The surface this nanobody covers on the Campylobacter DUF6984 family protein is built from strands and neighboring loops, where aromatic side chains lie among acidic ones.

Target sequence: MRKIRPITTDELRLLNQILKNVYQLRKDRFFYVYEVVTLNDGGMGSFCFYYNNGVDPGKLEDKVYAIGEIEFFDIDNVGCLATLYAYNDNRVAELDIWKYDFSQLKQIPKYF

Starting nanobody: EVQLVESGGGLVQAGGSLRLSCVASGIILENSVLAWYRQPPGNERDWVATIFNDRTGYADSVKGRFTVSRDNAKNTLYLQMNSLEPEDTATYYCWDKFQRIWGQGTLVTVSS

Computed backbone of the complex, before any changes:
Amino acid sequence: MRKIRPITTDELRLLNQILKNVYQLRKDRFFYVYEVVTLNDGGMGSFCFYYNNGVDPGKLEDKVYAIGEIEFFDIDNVGCLATLYAYNDNRVAELDIWKYDFSQLKQIPKYF
Amino acid sequence: EVQLVESGGGLVQAGGSLRLSCVASGIILENSVLAWYRQPPGNERDWVATIFNDRTGYADSVKGRFTVSRDNAKNTLYLQMNSLEPEDTATYYCWDKFQRIWGQGTLVTVSS
């Protein structure tokens, strides 16, 4: 079983910034939990939300939909795209980070 | 129907080489972000390599030994694996980031 951990302050800041953008365009409500699992994506910082119901987080067979995204720059000036995915019942499923050169993410920005 | 099908796995002695293929149907791989992941027995799926257009990225454990490539005419993703080590033993999966689909996997066993 993958290691379940609390969402970090940096990760929560990123999540909330994406949700802020989502709520400017949508009236839907999205739900999330504070327990997450890091995805093995080469250190680009992606993670999924662990709902304490016995479901293996990061199982890629479950259908998810992109609900919002934000671009930012890492401290090495490489661009990143963060995409937030949810299940069809509006539980937030995954925050995906694609650093455009595929290198490891060094820092989630302190300010957006 | 959209499918990714891996092939080319098998049993090989340490120091040997294998070439894996991932053939896509129902989608066009050109201009997608394509990756190889591997899952060692009893372990999590780990990132191996990614290709997007002319850009490639590799996990530190495989740099210099593995090469990811694509043949757009054959709609096929490749992984050339050289200087194989027992630690490379895993089921190898291809992944299309934009379609969010996995292949079924091909097993590579590296014996000492």

Structures and effects on binding are all inferred here by computation, and none is measured. Residues are numbered sequentially along each chain, without an antibody scheme. Every mutation is in the binder, and each round is compared with the parent, the best design so far.

## Round 1: F52->Y and R55->T

Both positions lie in CDR2. F52 rests against target W98 and F102, while R55 only grazes target Y100 and F102. Predicted affinity rises sharply, and this variant becomes the parent.

Y52 keeps both aromatic contacts, T55 settles against target D101 and F102, and binder V33 now reaches F102 too. Closer packing around that ring may explain the gain, though neither mutation is tested alone.

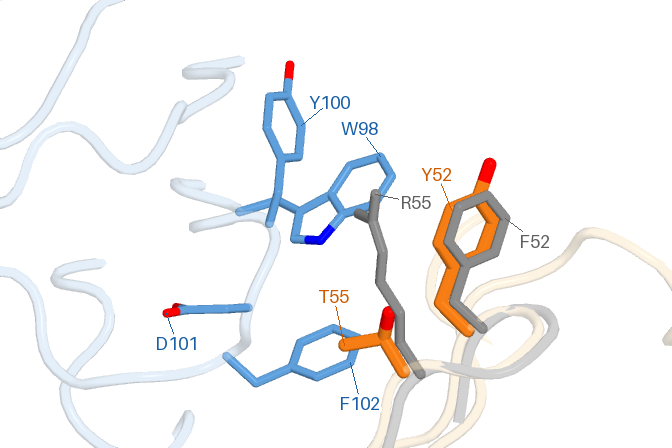
F52->Y and R55->T beside target W98, Y100, D101 and F102, with old side chains gray, new ones orange and target residues blue. Dashes in these pictures mark polar contacts in a single prediction; only those that persist from model to model count as bonds in the text.

## Round 2: K97->N and F98->L

In CDR3, K97 forms a salt bridge with target D96, and both K97 and F98 touch target W98. The pair of mutations is predicted to be very harmful.

No reliable binding arrangement emerges. Removing a charge and an aromatic ring together probably costs CDR3 its hold.

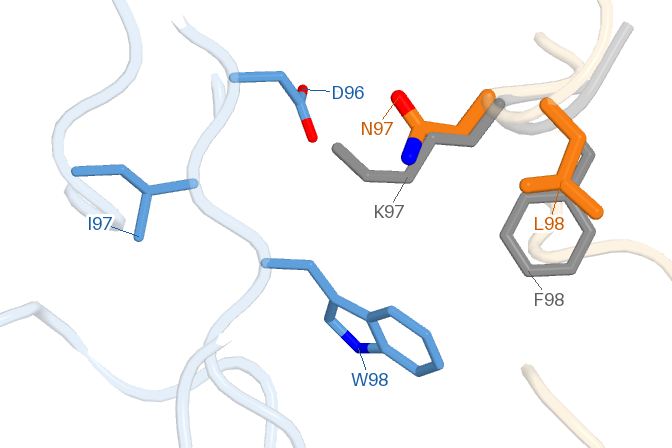
K97->N and F98->L, laid onto the parent's pose near target D96, I97 and W98.

## Round 3: K97->R

Arginine replaces the lysine that contacts target D96 and W98. Computed binding hardly moves, so the parent stays.

R97 forms salt bridges with target D41 and D96 and a hydrogen bond to the backbone of target I97, but leaves W98. These changes may offset each other.

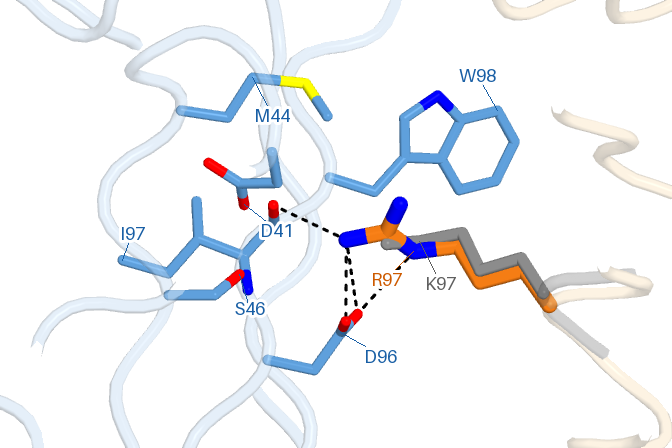
K97->R near target D41, D96, I97 and W98.

## Round 4: V33->L and T55->I

V33 in CDR1 lies against target W98 and F102, and T55 against target D101 and F102. The mutations are predicted to be harmless, but are not kept.

L33 touches both rings, while I55 retains only F102. Binder E44 loses contact with target M1, and binder K97 with target W98. Both mutated sites apparently have room for a larger aliphatic group.

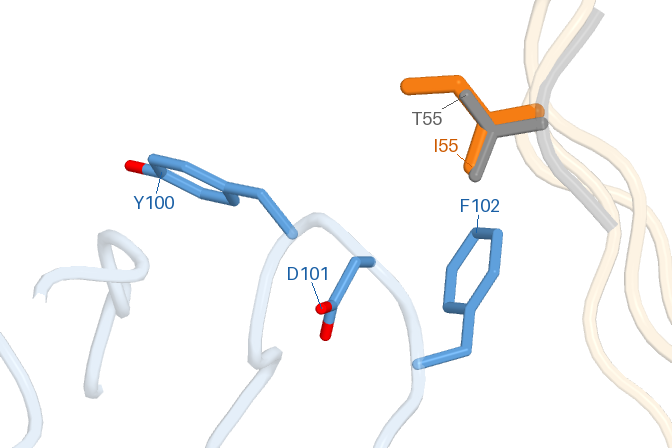
T55->I beside target Y100, D101 and F102.

## Round 5: V33->M and T56->Y

V33 contacts target W98 and F102, whereas T56 in CDR2 merely brushes target D101 and F102. The modelled interaction is about as strong as before, and the parent stands.

M33 keeps both contacts and Y56 stays peripheral. Binder W47 gains a backbone hydrogen bond with target N40, perhaps balancing the withdrawal of binder K97 and F98 from target W98.

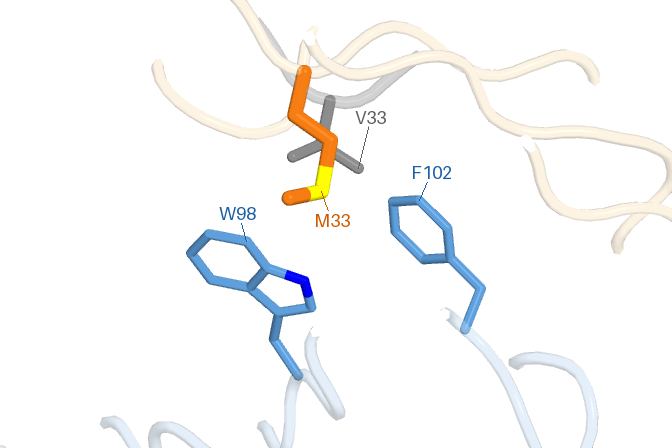
V33->M beside target W98 and F102.

## Round 6: T56->I

T56, at the fringe of target D101 and F102, becomes isoleucine. Predicted affinity holds steady, and threonine is retained.

I56 only skims target F102, so the position probably contributes little.

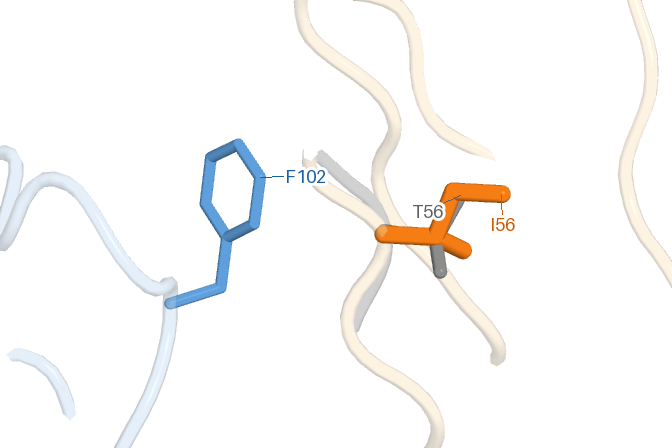
T56->I near target F102.

## Round 7: V33->A and T55->R

V33, against target W98 and F102, is shortened, and T55, against target D101 and F102, reverts to arginine. Computed binding goes down steeply.

A33 scarcely reaches W98, R55 only grazes target Y100 and F102, and binder Y52 loses F102. Looser packing around that ring is a likely cause, but the blame cannot be divided between the mutations.

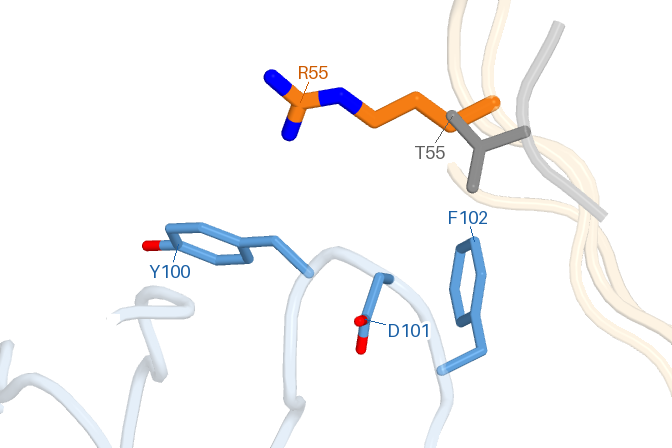
T55->R beside target Y100, D101 and F102.

## Round 8: Y52->D and R100->H

Y52 touches target W98 and F102. R100 in CDR3 lies along target V64 and Y85 and forms a salt bridge with target E94. The modelled interaction gets much weaker.

D52 keeps only W98, and binder V33 also loses F102. H100 keeps all three partners, with a hydrogen bond replacing the salt bridge. Lost packing and charge pairing plausibly outweigh new backbone hydrogen bonds from binder W47 and K97 to target N40 and Y85, respectively.

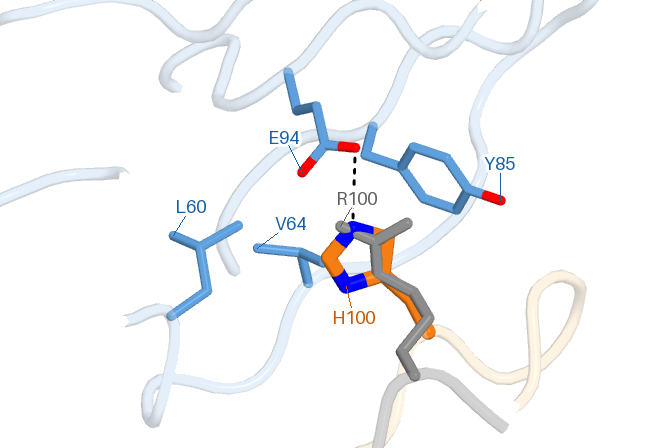
R100->H among target L60, V64, Y85 and E94.

## Round 9: I28->L

I28 in CDR1 has no lasting contact with the target. Exchanging it for leucine is predicted to be harmless, and the parent is unchanged.

L28 likewise finds no steady partner, as expected for a position outside the interface.

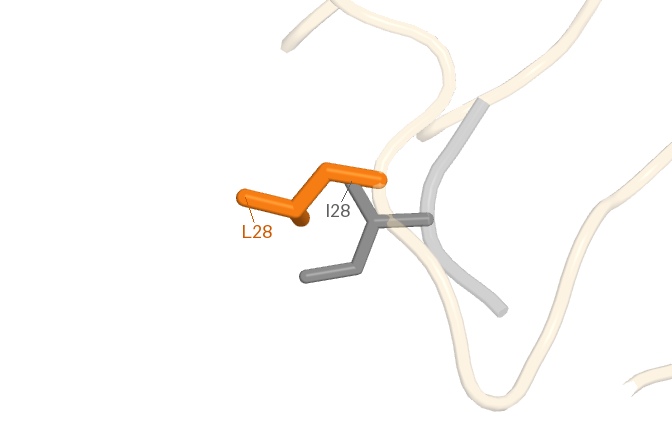
I28->L, with no target residue close enough to draw.

## Round 10: T50->V and G57->Y

In CDR2, T50 sits against target F102, which G57 hardly reaches. Together the mutations are expected to reduce affinity greatly.

The binder adopts a different pose, with V50 on target W98 and F102, and Y57 on target W98 and Y100. A large ring replacing glycine may not fit the original arrangement, although valine could also contribute. New contacts need not mean a better interface.

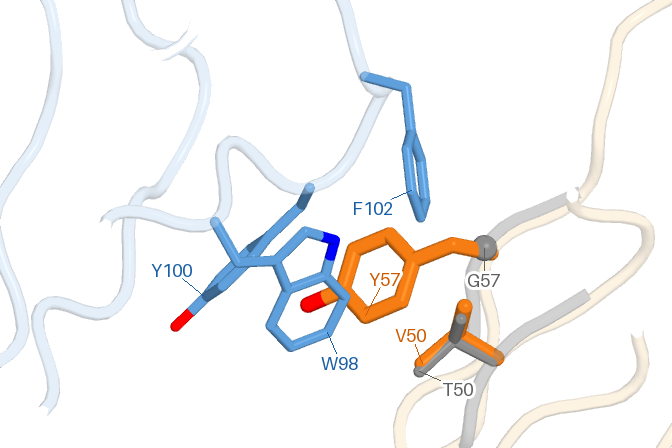
T50->V and G57->Y near target W98, Y100 and F102, with the parent laid onto the new pose.

## Round 11: R100->M

Methionine replaces the arginine that touches target V64 and Y85 and pairs with target E94. Predicted affinity falls sharply.

The binder can no longer be placed with confidence. Methionine is long but uncharged, which suggests that this site needs arginine's charged tip as well as its hydrocarbon stem.

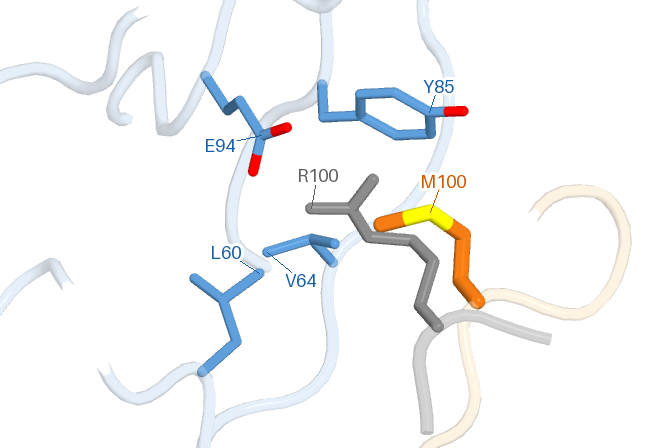
R100->M with target L60, V64, Y85 and E94.

## Round 12: T56->I and K97->Q

T56 brushes target D101 and F102, while K97 pairs with target D96 and leans on target W98. Computed binding goes down.

I56 remains marginal, and Q97 makes only glancing contact with D96 and W98. Since T56->I alone is neutral in round 6, the lost salt bridge is the likely cause.

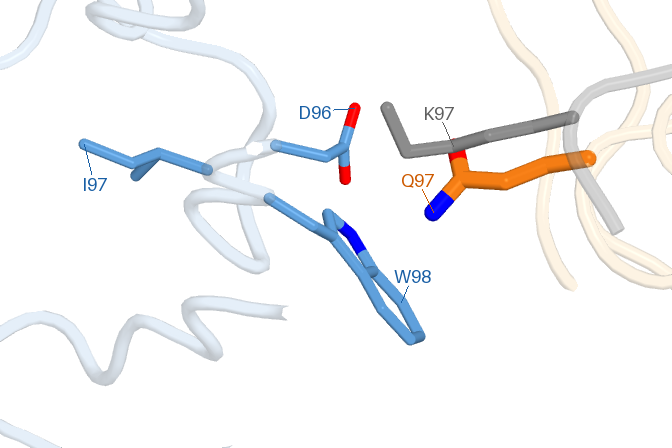
K97->Q beside target D96, I97 and W98.

## Round 13: Y52->F and R100->M

Y52, on target W98 and F102, loses its hydroxyl, and R100, on target V64, Y85 and E94, loses its charge. The combination is predicted to be very harmful.

No dependable pose results. R100->M does this alone in round 11, so little can be learned about the hydroxyl.

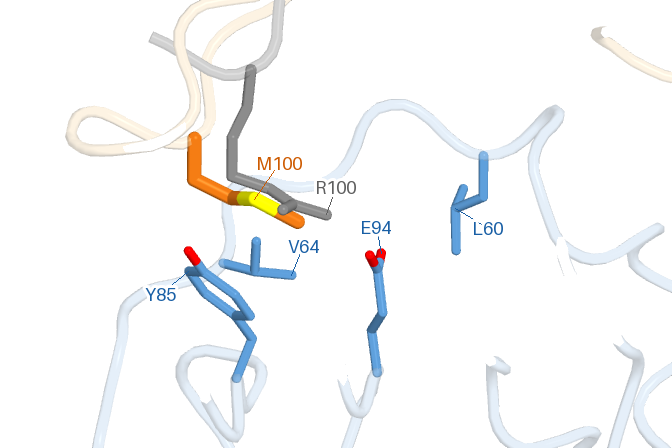
R100->M near target L60, V64, Y85 and E94.

## Round 14: F98->Y

Binder F98, which rests on target W98, gains a hydroxyl. The modelled interaction gets far weaker.

Y98 holds no stable contact with the target. The polar group may be hard to accommodate here, drawing the ring away from the tryptophan.

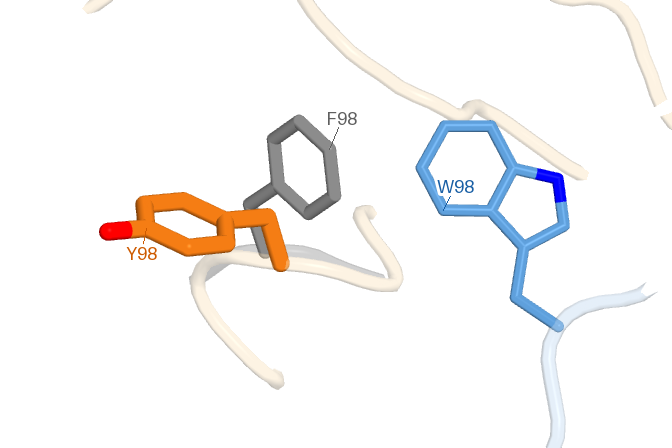
F98->Y beside target W98.

## Round 15: V33->N

Polar asparagine replaces the valine lying against target W98 and F102. The mutation is expected to enhance affinity, and the variant becomes the parent.

N33 touches both rings only lightly. Binder W47 gains contact with target F102 and a backbone hydrogen bond with target N40, while binder E44 leaves target M1 and binder K97 leaves target W98. The binder may seat better around W47, but that hydrogen bond also appears without net benefit in rounds 5 and 8, so the contacts do not fully explain the gain.

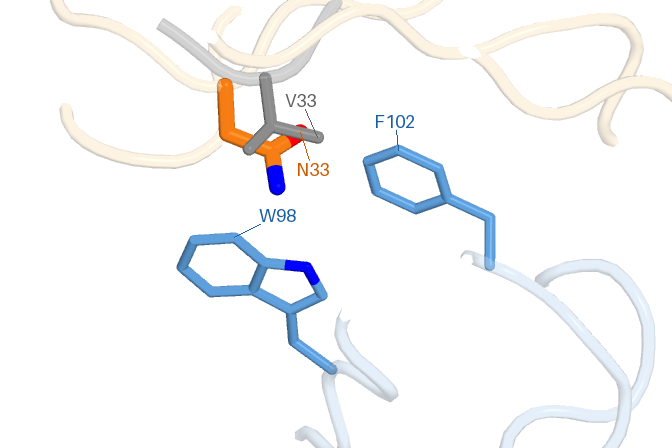
V33->N beside target W98 and F102.

## Round 16: K97->R

In the new parent, K97 contacts only target D96, through a salt bridge. With arginine there, predicted affinity falls.

R97 keeps the bridge and adds contact with target W98, which leaves the decline unexplained. The same mutation is neutral in round 3, so its effect appears to depend on binder position 33.

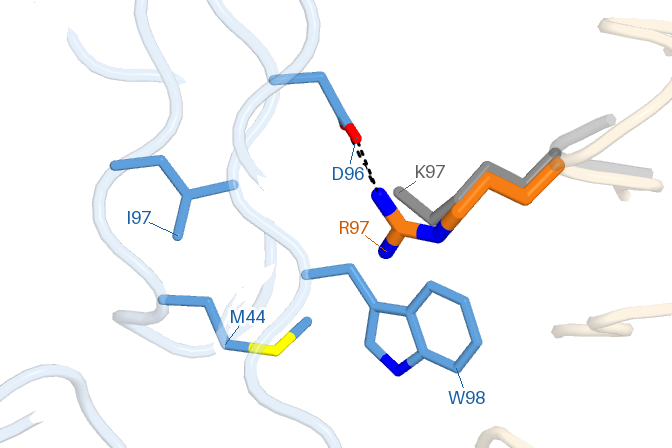
K97->R among target M44, D96, I97 and W98.

## What the target wants

The best design comes from round 15. It carries V33->N, F52->Y and R55->T, and its predicted affinity is far above that of the start.

Final sequence: EVQLVESGGGLVQAGGSLRLSCVASGIILENSNLAWYRQPPGNERDWVATIYNDTTGYADSVKGRFTVSRDNAKNTLYLQMNSLEPEDTATYYCWDKFQRIWGQGTLVTVSS

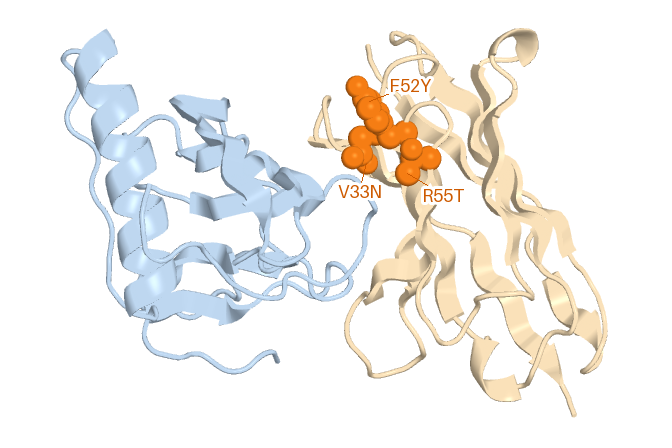
The final complex, with the target pale blue, the binder pale orange and the mutated side chains as orange spheres.

The predictions favor two positive charges in CDR3: lysine at 97 facing target D96, and arginine at 100 lying along target V64 and Y85 to reach E94. They also favor binder F98 and Y52 against target W98, and binder W47, T50 and T55 around target F102. In the framework, binder E44 through W47 add hydrogen bonds to target N40, and E44 forms a salt bridge with target R2.

Asparagine is the preferred residue among those tried at binder position 33, while positions 28 and 56 tolerate the substitutions tested. The predictions argue against removing either CDR3 charge or placing tyrosine at 98. They also disfavor, as pairs, binder A33 with R55, D52 with H100, and V50 with Y57.